# Substitutions at a nanobody interface with a nucleotidyl transferase domain

The surface covered by this nanobody consists of a helix, a neighbouring strand and nearby loops of its target, a polymerase nucleotidyl transferase domain-containing protein. The helix mixes acidic side chains with leucines, while the strand presents its backbone near further aspartates.

Target sequence: MPYLNLSEEKALNEFSSKVKGVLGKNLYELKLFGSKSTGGFHTESDIDVLIIVNKRDEQTLDAISDALLDVELEYNSRISPVVLTIVEFLQNQKHQTLFYHEVERNGVTL

Starting nanobody: QLQLVESGGGLVQAGGSLRLSCTASGSILKVGWFRQGPGKEREFVASIKWRSGSTYYADSVKGRFTISRDNAKNTLYLQMNSLKSEDTAVYYCAAMGRRPYGRLQYHWGKGTRVTVSS

A model of the two together, with the target as the first chain:
């Protein structure tokens, strides 16, 4: 696993499981990125998670927020999701953004 | 960045009422009240989805507490009636904000203390 302590790993695993369950076919990709994937973190660093979906509507955001709250209360974790559509992620690829390269170089599929 | 300011806490006798307020400095997707009693872990109290107004309550407060919002003032309220000593806690407002580029983040207020005396 990336540079997570035991509590963070449990929180991330439960968050991942909940998101996969509630989003189903709407979920395209789920990745850990940022400092927890590279080892450049502090004790208080967020667990950055990229969620790529087919459709980003209010229902989708509500479902993700519910999952996040459940995990944050249980594990006192700081998971910070970034929710992009497939189209938005492809725009990042097309323009070769720093965000795209961070995810491609250091992202860990969940 | 979304900021949250709670107010309305204080000392109240059992059976009494208090109304908590939480004013936000940005757009809200979902917001709620949480509390941490002495020697206890933080627990959920109530939440409201900002657009729909759908409300959710912990079993321990159903029928006694009412969550509501004022869109014009960007303010969340918690009406607490029939208070019990077990309701003594620091009450926190927390909100999920809508941010550019799809980032979701819960933001927490600093809390307001409620003490219920018998």

All structures and effects on binding described here are computed by a model, not measured. Numbering runs sequentially along each chain rather than following an antibody scheme, and CDR1 to CDR3 denote the nanobody's variable loops. Each round modifies the running best, initially the starting nanobody.

## Round 1: L104S

L104S, in CDR3, comes out behind in the prediction. The leucine lies against target L61, I64, P81 and V83 and forms a backbone hydrogen bond with P81. With serine, the nanobody cannot be placed reliably, suggesting that a nonpolar side chain spanning helix and strand helps to seat it. L104 stays.

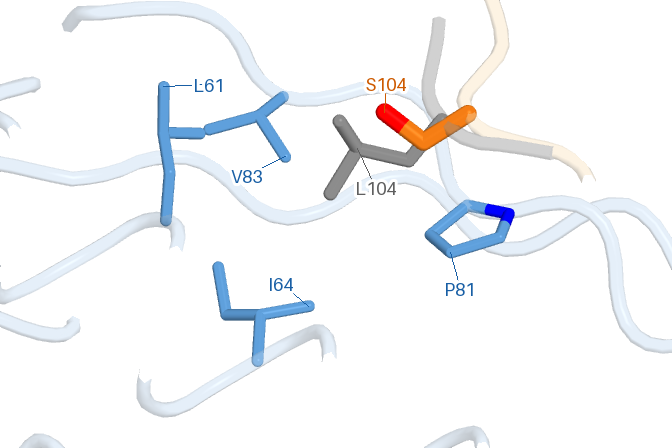
L104S beside target L61, I64, P81 and V83, with the old side chain gray, the new one orange and target residues blue. Dashes in these pictures mark polar contacts in a single prediction; a bond that most other predictions lack is treated as absent in the text.

## Round 2: K49Y, M96V and R103Y

Together, K49Y, M96V and R103Y come out ahead. In CDR2, position 49 trades a salt bridge with target D62 for packing and a hydrogen bond with D66. In CDR3, V96 adds target L69 to contacts with S65 and L68, while Y103 still touches V82 but loses the D48 salt bridge. Binder K30 and Y106 also gain contact with the helix. All three substitutions are carried forward, their separate effects unresolved.

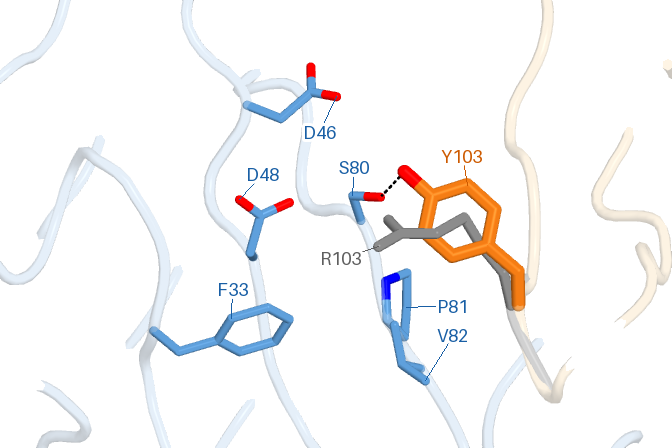
R103Y with target D46, D48, S80 and V82.

## Round 3: R51S and Y106V

The prediction puts R51S with Y106V ahead, making a new running best. In CDR2, S51 keeps contact with target E58 and adds a hydrogen bond to D62. In CDR3, the smaller V106 covers target L68, L69 and E72, as tyrosine did. Binder W108 gains a hydrogen bond to E72, although V96 loses target L68. Shorter side chains may let the loops settle better on the helix.

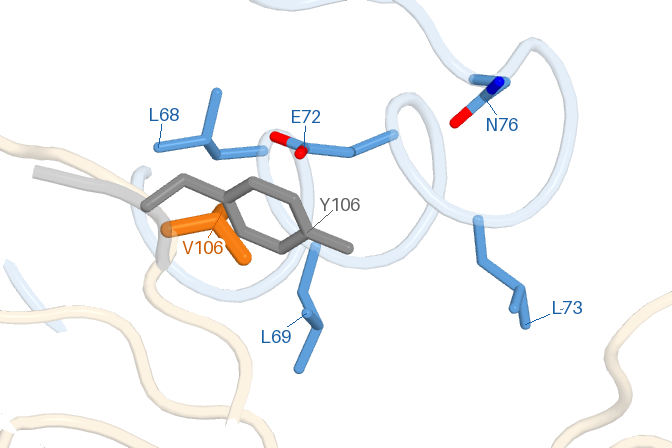
Y106V with target L68, L69, E72, L73 and N76.

## Round 4: G102Y

G102Y, in CDR3, falls behind and is dropped. Tyrosine preserves glycine's backbone hydrogen bond with target V83 and adds packing against R56, L61 and V83. These contacts do not explain the setback; perhaps the loop needs glycine's conformational freedom.

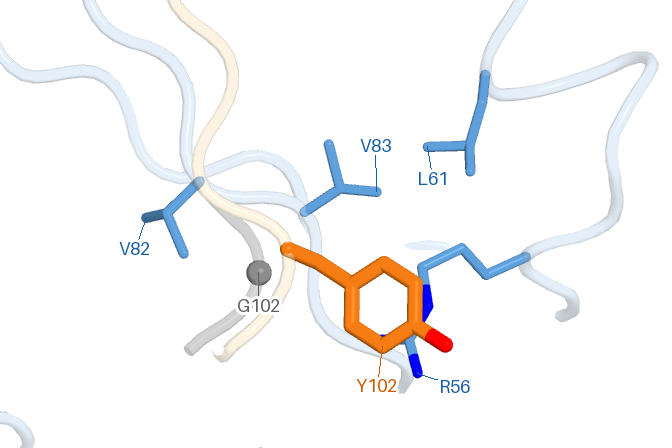
G102Y with target R56, L61, V82 and V83.

## Round 5: Y103R

Restoring arginine through Y103R comes out ahead in the prediction and is retained. Like tyrosine, it rests on target V82, but it also forms a salt bridge with D48 and hydrogen bonds to the side chain and backbone of S80. Binder L104 gains a backbone hydrogen bond to S80 too. The positively charged guanidinium group appears well matched to these oxygen atoms, so the gain in round 2 probably arose despite R103Y.

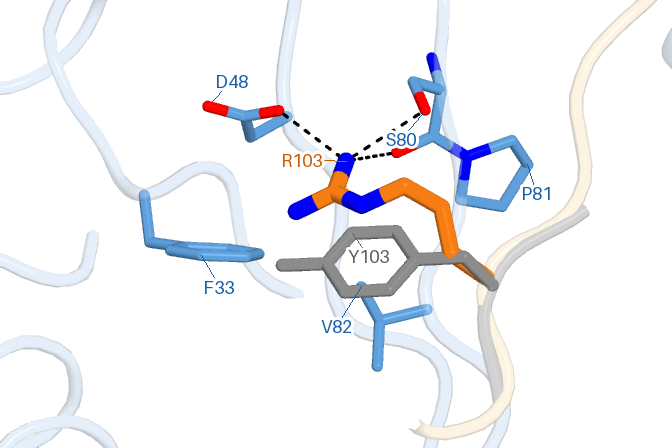
Y103R with target F33, D48, S80, P81 and V82.

## Round 6: Y49R and Q105K

Pairing Y49R with Q105K leaves the design behind the running best. R49 makes a salt bridge with target D62 but gives up tyrosine's packing and hydrogen bond with D66. In CDR3, K105 turns a glancing contact with target D46 into a salt bridge. Losing D66 may outweigh the new charge pairs, though neither substitution is tested alone. Both are discarded.

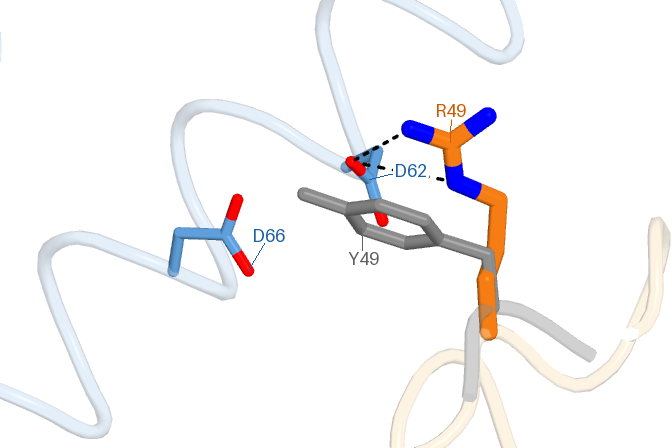
Y49R with target D62 and D66.

## Round 7: K30L

K30L, in CDR1, comes out far behind. Lysine lies against target D66 and L69 and forms a salt bridge with D66, whereas the leucine variant yields no dependable model of the complex. Leucine is nonpolar like the lysine stem but lacks its charged tip, which points to the salt bridge as an anchor. K30 remains.

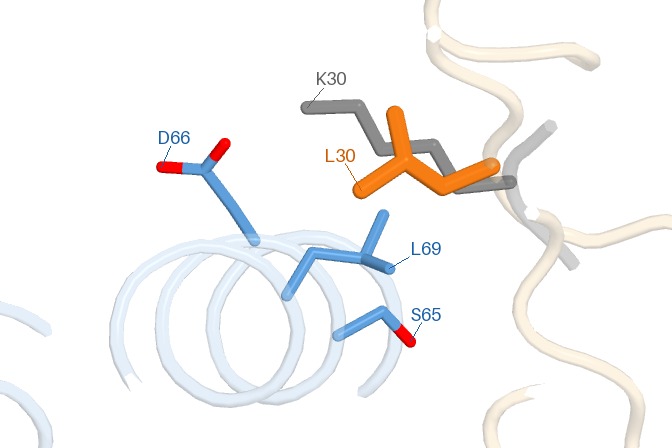
K30L with target S65, D66 and L69.

## Round 8: K30N, S51N and G102L

The combination of K30N, S51N and G102L lands far behind in the prediction and is not kept. N30 touches target L69 but loses D66. N51 hydrogen bonds to target E58, as serine does in the running best. L102 retains the backbone bond with target V83 and adds contact with R56 and L84. The missing salt bridge is a plausible cause, possibly compounded by replacing glycine.

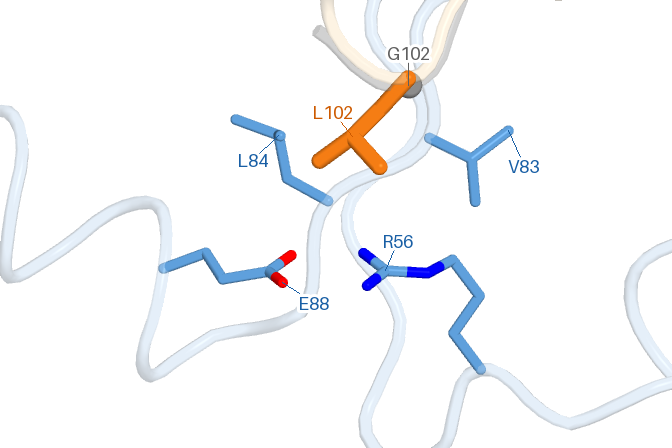
G102L with target R56, V83, L84 and E88.

## Round 9: G102Y

G102Y, now beside the restored R103, again comes out behind. It adds the same packing on target R56, L61 and V83 while keeping the backbone bond. The penalty thus appears with either neighbour at position 103, and glycine stays.

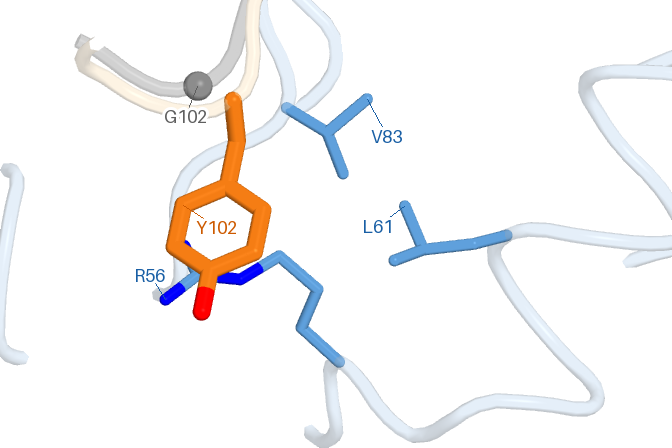
G102Y with target R56, L61 and V83.

## Round 10: Y49H, Y101M and R103Q

With Y49H, Y101M and R103Q, the design finishes behind, leaving the running best unchanged. H49 hydrogen bonds to target D62 instead of D66. In CDR3, M101 only grazes target V82 and L84, like tyrosine. Q103 keeps V82 and a hydrogen bond to S80, but loses the D48 salt bridge and the bond to the S80 backbone; binder L104 also loses its S80 bond. Given round 5, removing arginine probably contributes.

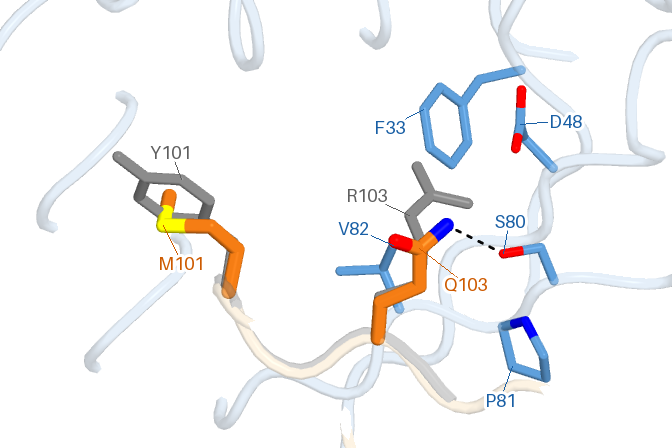
R103Q and Y101M with target D48, S80, P81 and V82.

## Round 11: R99Y

R99Y moves ahead in the prediction and joins the running best. Neither residue at this CDR3 position contacts the target consistently, so the contacts offer no explanation. An effect on loop shape or charge is possible.

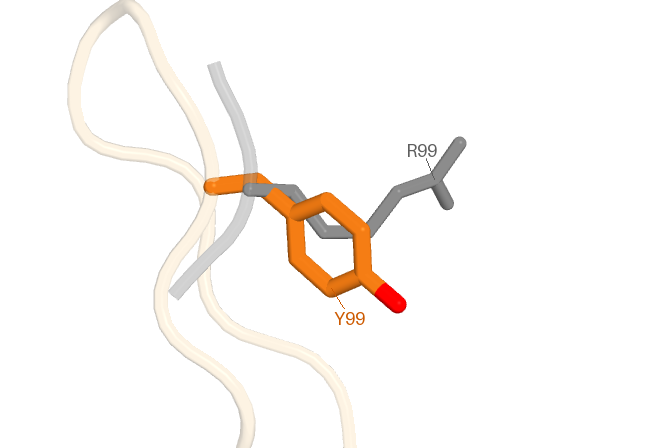
R99Y, with no target residue near enough to be drawn.

## Round 12: I28T, Y49L and Y99E

I28T, Y49L and Y99E jointly come out far behind and are set aside. L49 still touches target D62 but loses tyrosine's packing and hydrogen bond with D66. Binder positions 28, in CDR1, and 99 make no lasting contact before or after. The lost bond may matter, as may adding negative charge to a binder facing an acidic surface.

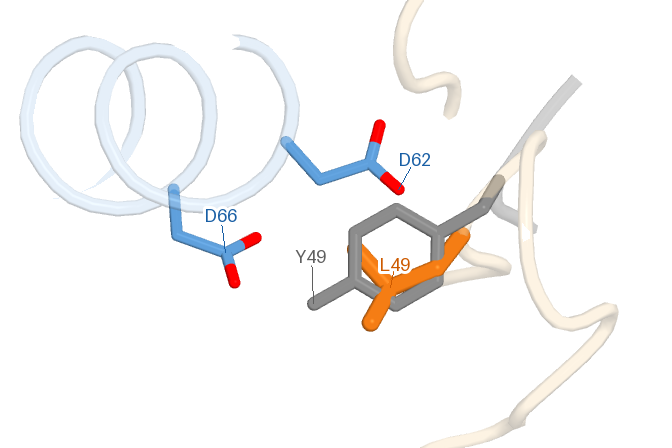
Y49L with target D62 and D66.

## Round 13: L29V, V31A and Q105R

The prediction places L29V, V31A and Q105R ahead, and all are carried forward. In CDR1, V29 keeps contact with target L61, while position 31 remains without a stable partner. R105 forms a salt bridge with target D46, which glutamine only brushed. Packing along the helix also shifts: binder K30 gains S65 and loses packing on D66, and binder F34 replaces V96 against L69. The salt bridge may help, but cannot be separated from these adjustments.

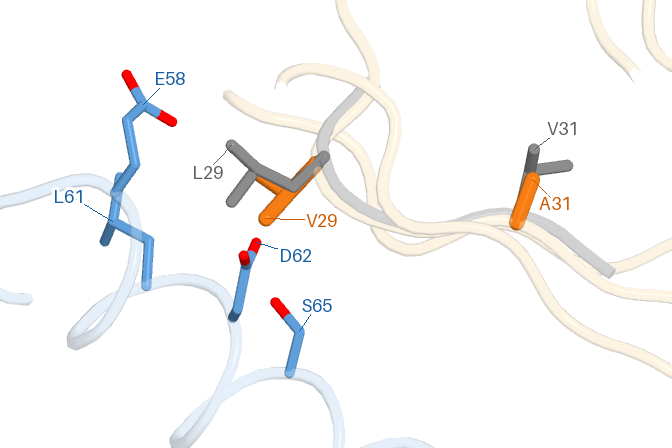
L29V and V31A with target E58, L61, D62 and S65.

## Round 14: Y49H

On its own, Y49H comes out about level, so tyrosine stays. Histidine loses packing on target D66 but hydrogen bonds to both D62 and D66. Either polar ring seems adequate here.

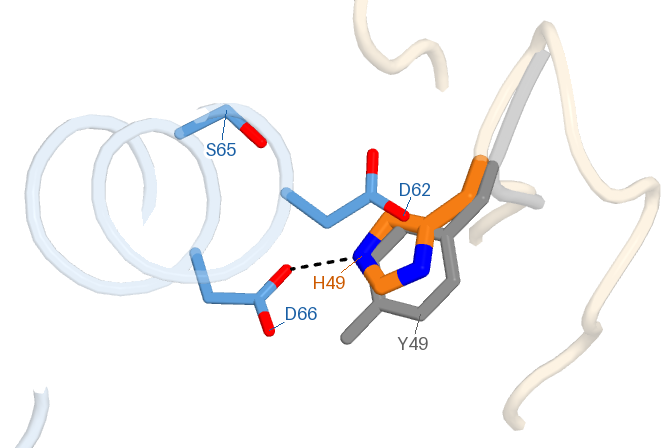
Y49H with target D62, S65 and D66.

## Round 15: V106T

V106T roughly ties with the running best and is not adopted. Threonine gives up target L68 and L69 but adds a hydrogen bond to E72. Binder V96 picks up both leucines, which may compensate, although binder F34 and W108 each lose some helix packing.

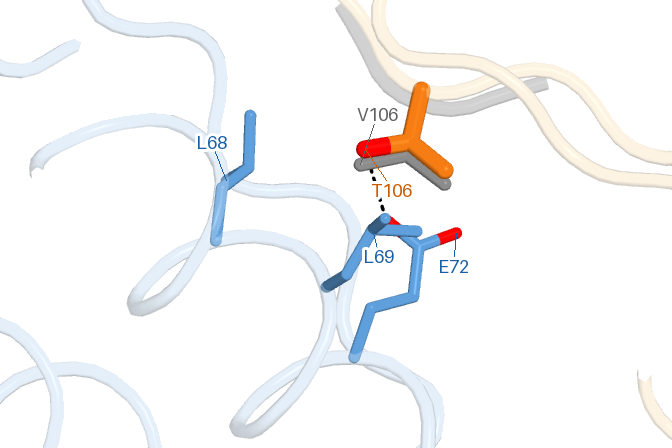
V106T with target L68, L69 and E72.

## Round 16: V106I

V106I makes little difference in the prediction, and valine remains. Isoleucine keeps target L69 and E72, while contact with L68 passes to binder V96. Positions 96 and 106 appear able to share this patch.

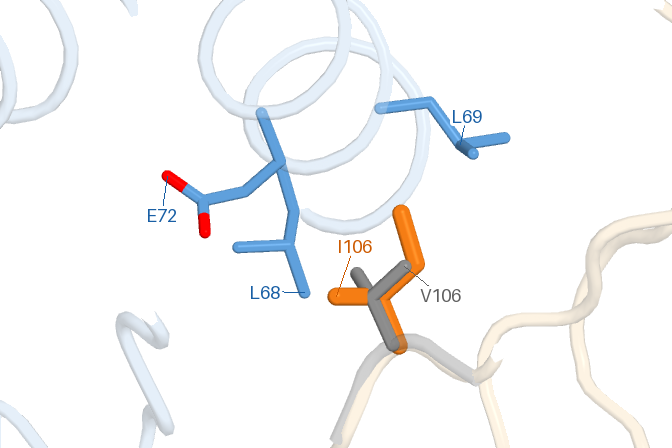
V106I with target L68, L69 and E72.

## The final design

The overall best is the design from round 13, which comes out far ahead of the start and has a confidently predicted interface. It carries L29V, V31A, K49Y, R51S, M96V, R99Y, Q105R and Y106V.

Final sequence: QLQLVESGGGLVQAGGSLRLSCTASGSIVKAGWFRQGPGKEREFVASIYWSSGSTYYADSVKGRFTISRDNAKNTLYLQMNSLKSEDTAVYYCAAVGRYPYGRLRVHWGKGTRVTVSS

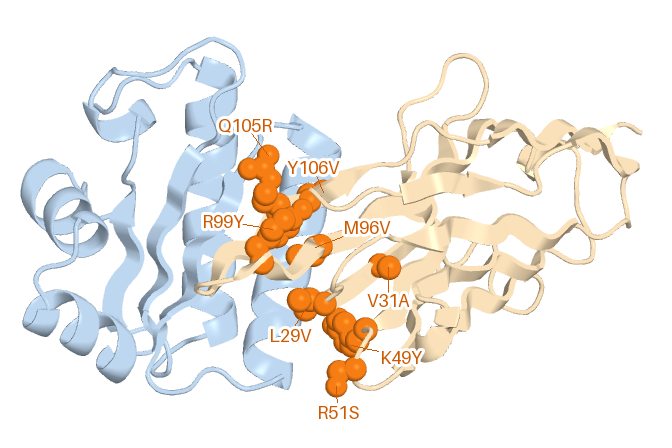
The whole final complex, with the target pale blue, the binder pale orange and side chains that differ from the start as orange spheres.

## What this target wants from a binder

Along the helix, the predictions favor lysine at binder position 30, paired with target D66, and a hydrogen-bonding ring, tyrosine or histidine, at 49. Binder V29, F34, S51, V96 and V106 extend the packing, with threonine and isoleucine also tolerated at 106.

Along the strand, they favor glycine at binder position 102, arginine at 103 to reach target D48 and S80, and leucine at 104, with backbone hydrogen bonds to target V83 and P81. Binder R105 complements target D46, though its benefit is never isolated.

The substitutions to avoid are those that remove the charge at 30 or 103, put a small polar residue at 104, or add bulk at 102, where extra contacts fail to improve predicted binding.